# Recognition of a bacterial transcriptional regulator by an antibody Fv

The target was a bacterial transcriptional regulator, or possibly one domain of it.

Target sequence: MPEITRFYGIVIKMYFGDHLPPHFHAIYGEYVGMFNINTLEMIEGDLPKRAREMIIEWASKYQNELLDIWESQKFIRLPGLE

Starting heavy (HC) and light (LC) variable domains: VH: EVQLVESGGGLVQPGGSLRLSCAASGFTFSEYAMNWVRQAPGKGLEWVSWINALINLTYYADSVKGRFTISRDNAKNSLSLQMNSLRDEDTAVYYCARLFNTKEGNGLDVWGQGTTVTVSS VL: DIQMTQSPSSVSASVGDRVTITCRASQGIYNSFAWYQQKPGKAPKFLIYAYDILQSGVPSRFSGSGSGTDFTLTISSLQPEDFATYYCLQHTRGRVTFGGGTKVEIK

The site comprised a loop at Leu20–Pro22, a strand and loop from Asn36 to Glu44, and a helical surface from Lys49 to Glu71. Binder residues are marked HC or LC and numbered sequentially along each chain; unmarked residues are the target's. All structures and effects came from computation, not from experiment.

## 1. HC N52L/L54A with LC T92D

HC Leu54 lay against Lys49, Arg52, Glu53 and Ile56, HC Asn52 grazed Glu41 and Ile56, and LC Thr92 met Asn38. For this candidate, predicted binding deteriorated. HC Leu52 reached Leu40, but HC Ala54 and LC Asp92 made only marginal contact, so lost packing probably outweighed the gain.

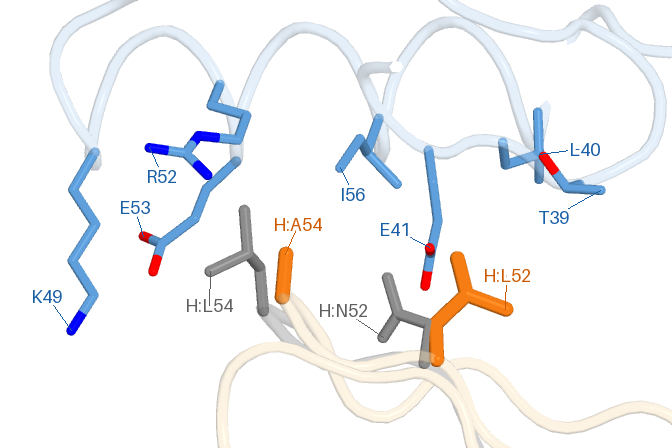
HC N52L/L54A near Leu40, Glu53 and Ile56, with old side chains gray, new ones orange and target residues blue. The close-ups each come from a single predicted structure, whose polar contacts are dashed; the text follows the consensus of the predictions, so the two can differ.

## 2. HC E31R/Y59F/N101E

HC Tyr59 and HC Asn101 hydrogen-bonded to Gln63 and Thr39, respectively; HC Glu31 had no steady partner. Computed affinity was lower than that of the running best. HC Phe59 lost the Gln63 bond, and HC Arg31 stayed unengaged. HC Glu101 bonded to Asn36 and Thr39, but its charge may have repelled Glu41.

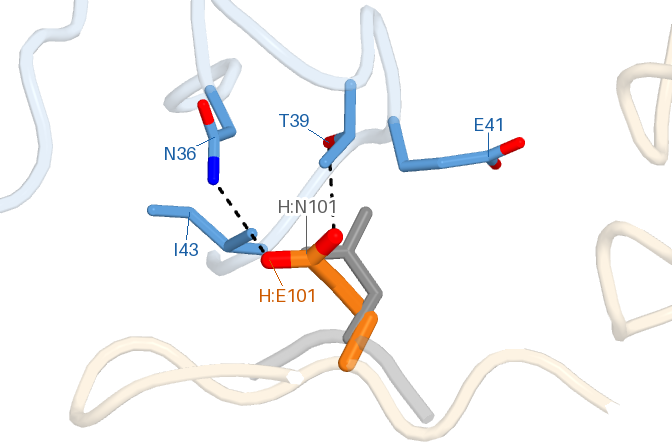
HC N101E beside Asn36, Thr39 and Glu41.

## 3. HC I55G/N101Y/K103I

HC Ile55 covered Glu53, Ile56 and Glu57, HC Asn101 bonded to Thr39, and HC Lys103 formed a salt bridge with Glu44. The replacements were predicted to be strongly affinity-reducing. No reliable pose emerged, so contacts could not explain the loss.

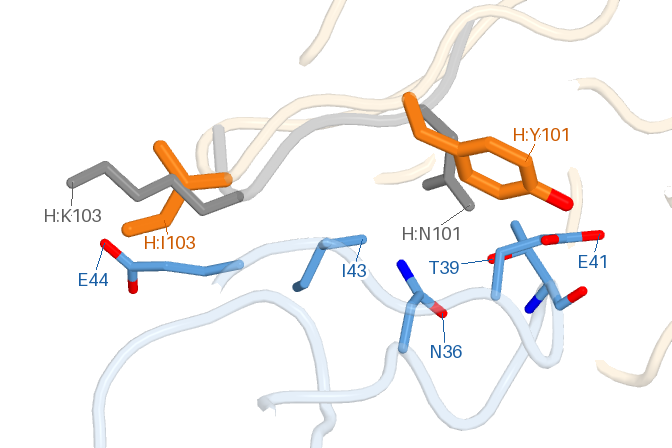
HC N101Y/K103I laid onto the earlier pose, near Thr39, Ile43 and Glu44.

## 4. HC S30D/N101T/E104K

Of the original residues, only HC Asn101 made steady contact, with Thr39 and Glu41. With these replacements, the Fv was expected to bind better, and it became the running best. HC Thr101 kept the Thr39 hydrogen bond and added packing with Asn36 and Ile43, plausibly because it combines a hydroxyl with a methyl group. HC Lys104 only brushed Pro21, and HC Asp30 had no partner.

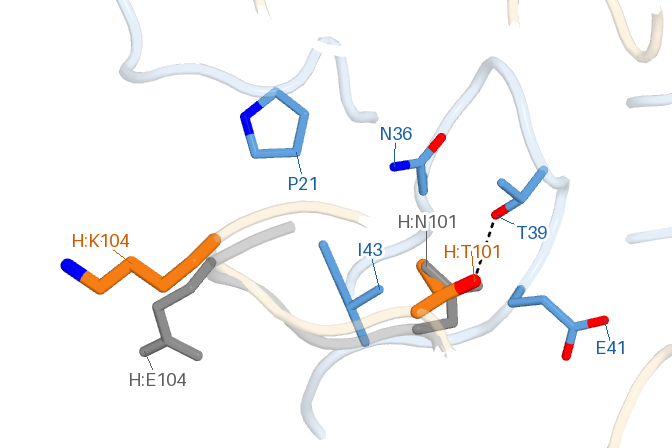
HC N101T/E104K with Pro21, Asn36, Thr39 and Ile43.

## 5. HC A33H with LC Y30I/S32T

HC Ala33 grazed Glu41, LC Tyr30 rested on Leu20, Pro22 and Trp70, and LC Ser32 hydrogen-bonded to Asn38. Modelled binding deteriorated sharply. Without a dependable structure, the cause remained open.

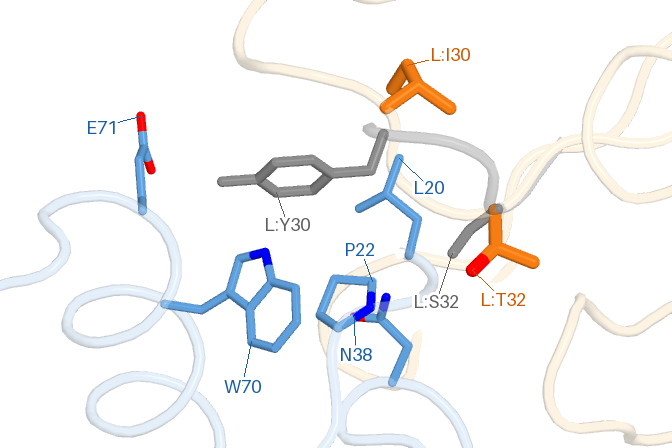
LC Y30I/S32T laid onto the earlier pose, near Leu20, Pro22, Asn38 and Trp70.

## 6. HC W50Q with LC S32H

HC Trp50 lay against Thr39, and LC Ser32 bonded to Asn38. This candidate's predicted affinity was far below that of the running best. LC His32 still bonded to Asn38, whereas HC Gln50 made no steady contact, which suggested that losing the indole ring was the main cost.

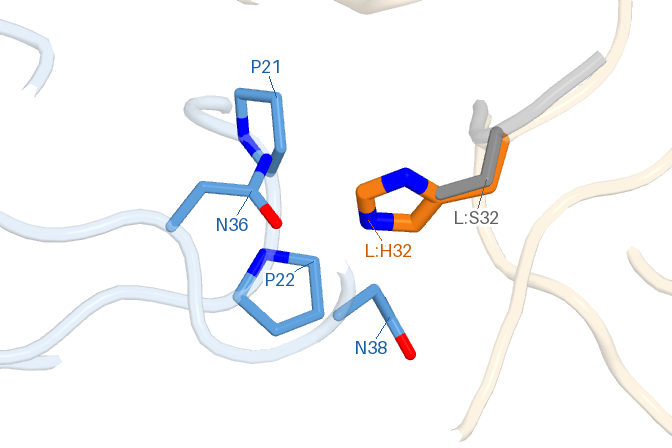
LC S32H beside Pro21, Pro22 and Asn38.

## 7. HC L54W/K103Y with LC R93Y

HC Leu54 sat on the helix and HC Lys103 paired with Glu44, while LC Arg93 engaged Asn38, Asn64, Leu67 and Asp68. In the model, the change was strongly affinity-reducing. The pose was uncertain, though removing two salt-bridging cations was a plausible cause.

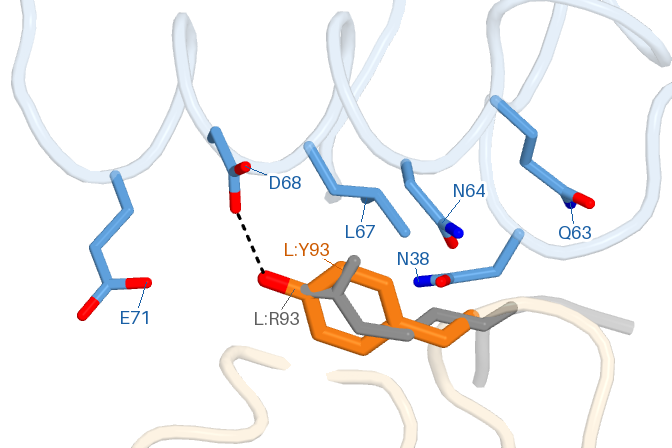
LC R93Y near Asn64, Leu67 and Asp68.

## 8. HC A33R/L54Y/K104Y

HC Ala33 and HC Lys104 lightly touched Glu41 and Pro21, respectively, and HC Leu54 covered the helix. So altered, the Fv was expected to bind much worse. It could not be placed with confidence, leaving crowding by larger side chains only a conjecture.

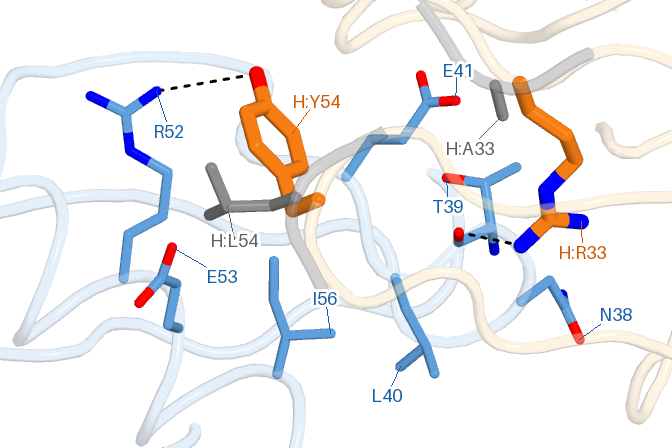
HC A33R/L54Y near Glu41, Arg52 and Ile56.

## 9. HC E31P/T101S with LC S32V

HC Glu31 grazed Glu41, HC Thr101 contacted Asn36, Thr39, Glu41 and Ile43, and LC Ser32 bonded to Asn38. Predicted binding deteriorated greatly. No trustworthy pose was available to show why.

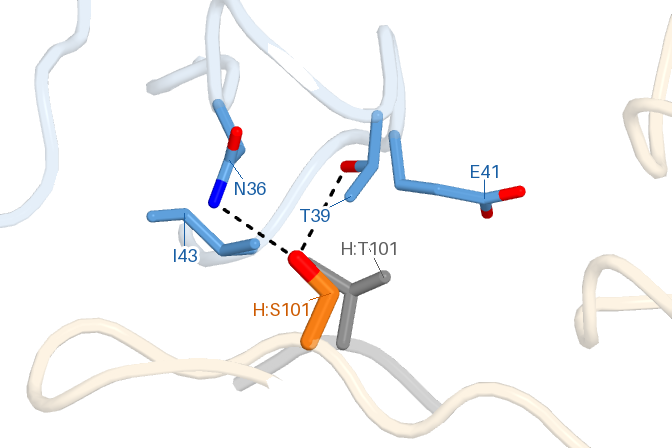
HC T101S beside Asn36, Thr39, Glu41 and Ile43.

## 10. HC I55L/N106F

HC Ile55 rested on Glu53, Ile56 and Glu57, and HC Asn106 on Thr39. Compared with the running best, computed affinity was much lower. HC Phe106 still met Thr39, but HC Leu55 lost steady contact and HC Thr101 lost its Thr39 bond. The helix may favor the β-branched shape of isoleucine over its isomer.

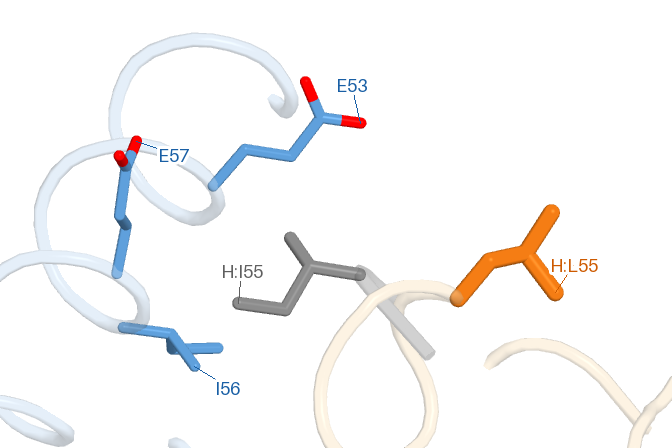
HC I55L beside Glu53, Ile56 and Glu57.

## 11. HC I55V with LC R93W

HC Ile55 reached along the helix to Glu57; LC Arg93 bonded to Asn64 and paired with Asp68. The replacements were modelled as strongly affinity-reducing. HC Val55 fell short of Glu57, and HC Thr101 lost its Thr39 bond. LC Trp93 lay on Asn64 and Leu67, probably a poor exchange for arginine's salt bridge and side-chain hydrogen bond.

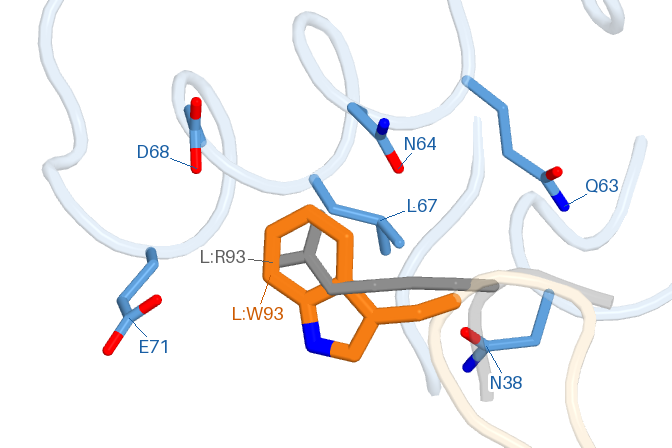
LC R93W near Asn64, Leu67 and Asp68.

## 12. HC N52V/L57T

HC Asn52 only skimmed Glu41 and Ile56, while HC Leu57 leaned on Ser60. This candidate was expected to bind much better and became the running best. HC Val52 settled against Ile56, a likely hydrophobic gain, and HC Thr57 largely withdrew from Ser60. Elsewhere, HC Asp30 paired with Lys49, and HC Ala33 and HC Thr101 hydrogen-bonded to Glu41. These gains apparently outweighed lost bonds from HC Tyr59 to Gln63 and LC Gly94 to Asn38.

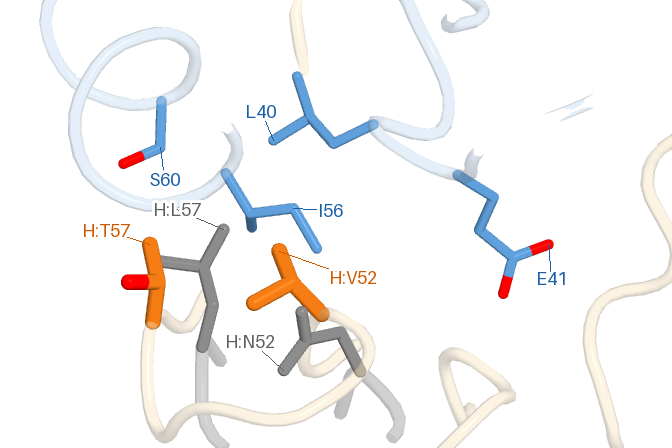
HC N52V/L57T with Glu41, Ile56 and Ser60.

## 13. HC E31D/N106Y with LC F33L

HC Glu31 brushed Glu41 and Arg52, HC Asn106 met Thr39, and LC Phe33 had no steady contact. Predicted binding improved, and all three replacements were carried forward. HC Asp31 formed a salt bridge with Arg52, and HC Tyr106 spread its ring over Asn36, Asn38 and Thr39; either could have helped. HC Thr101 added a backbone bond to Glu41 but packed less against Thr39, and LC Tyr30 traded Trp70 for Glu71.

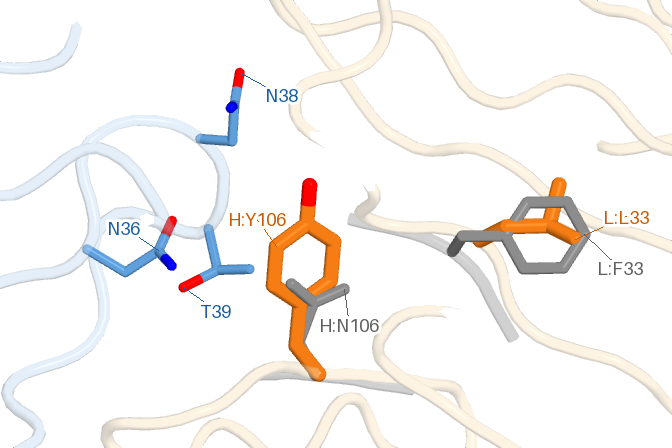
HC N106Y and LC F33L, shown with Asn36, Asn38 and Thr39.

## 14. HC D31E/T101N/Y106N

HC Asp31 paired with Arg52, while HC Thr101 and HC Tyr106 covered the stretch from Asn36 to Ile43. Modelled affinity was far lower than that of the running best. The salt bridge disappeared, HC Asn101 lost Asn36 and the backbone bond to Glu41, and HC Asn106 touched only Thr39. The losses were probably cumulative.

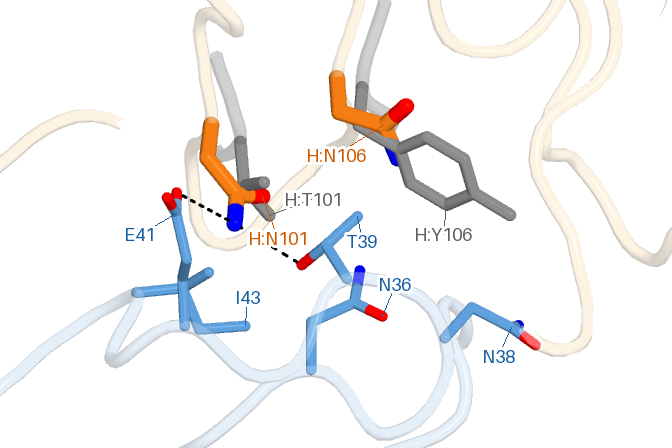
HC T101N/Y106N beside Asn36, Asn38, Thr39 and Glu41.

## 15. HC D31E/T101N with LC Y30G

HC Asp31 and HC Thr101 had the same partners as above; LC Tyr30 contacted Leu20, Pro22, Leu67 and Glu71. The change was predicted to be affinity-reducing. The Arg52 bridge again vanished, and LC Gly30 merely grazed Leu20. The milder decline than in candidate 14 suggested that HC Tyr106 mattered more than LC Tyr30 in this background.

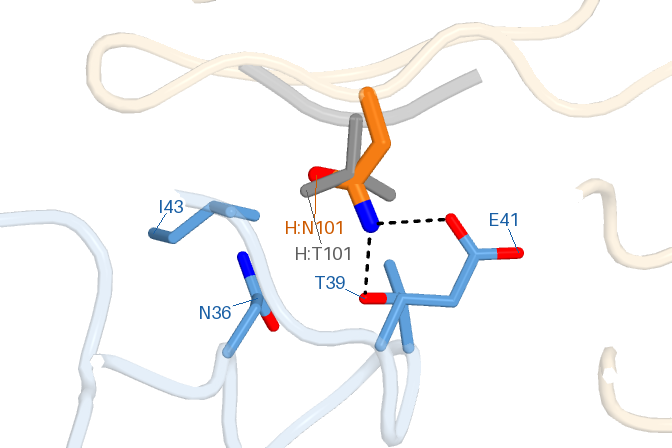
HC T101N beside Asn36, Thr39, Glu41 and Ile43.

## 16. HC W50Q with LC R93M

HC Trp50 rested on Thr39, and LC Arg93 bonded to Asn64 and bridged Asp68 and Glu71. With these replacements, the Fv was expected to bind much worse. HC Gln50 lost contact. LC Met93 kept a backbone bond to Asn38 and lay along the helix but, being neutral, could not pair with the acids. Both losses probably contributed.

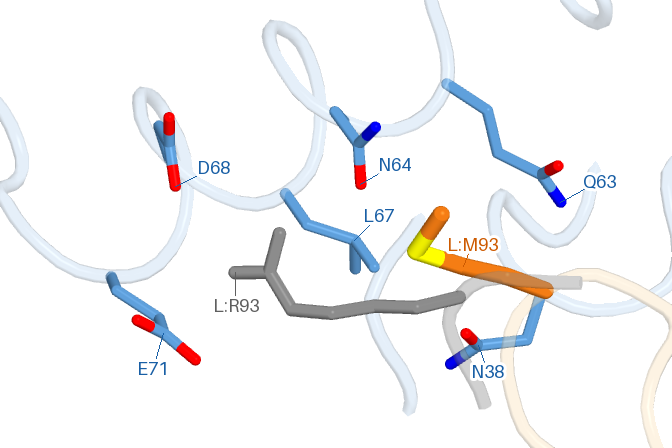
LC R93M near Asn64, Asp68 and Glu71.

## What the target favors

Candidate 13 was the best overall, with far better predicted binding than the start. It carried HC S30D/E31D/N52V/L57T/N101T/E104K/N106Y and LC F33L.

Final sequence: VH: EVQLVESGGGLVQPGGSLRLSCAASGFTFDDYAMNWVRQAPGKGLEWVSWIVALINTTYYADSVKGRFTISRDNAKNSLSLQMNSLRDEDTAVYYCARLFTTKKGYGLDVWGQGTTVTVSS VL: DIQMTQSPSSVSASVGDRVTITCRASQGIYNSLAWYQQKPGKAPKFLIYAYDILQSGVPSRFSGSGSGTDFTLTISSLQPEDFATYYCLQHTRGRVTFGGGTKVEIK

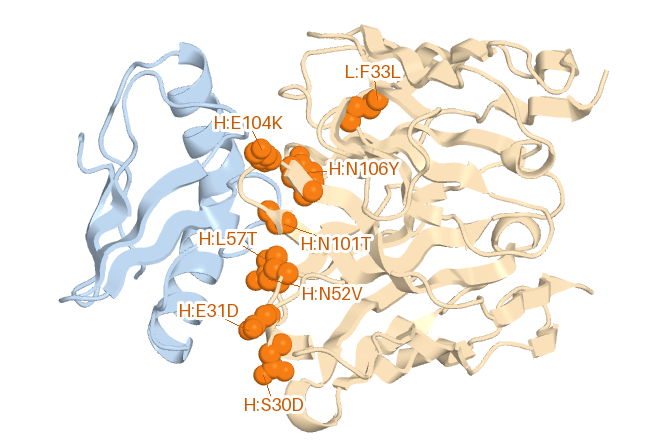
The final complex, with the target pale blue, the binder pale orange and side chains that differ from the start as orange spheres.

Because replacements always came in groups, individual preferences are inferences. Around Asn36–Ile43, the predictions favored a small hydrogen-bonding threonine at HC 101, with aromatic packing from HC Trp50 and HC Tyr106. Around Ile56, they favored aliphatic side chains: HC Val52, HC Leu54 and HC Ile55. Complementary charges completed the interface, with HC Asp30 and HC Asp31 facing Lys49 and Arg52, HC Lys103 facing Glu44, and LC Arg93 facing Asp68 and Glu71.

The predictions disfavored candidates that removed those cations or HC Trp50, enlarged HC Ala33, or replaced HC Leu54, HC Ile55, HC Thr101, LC Tyr30 or LC Ser32.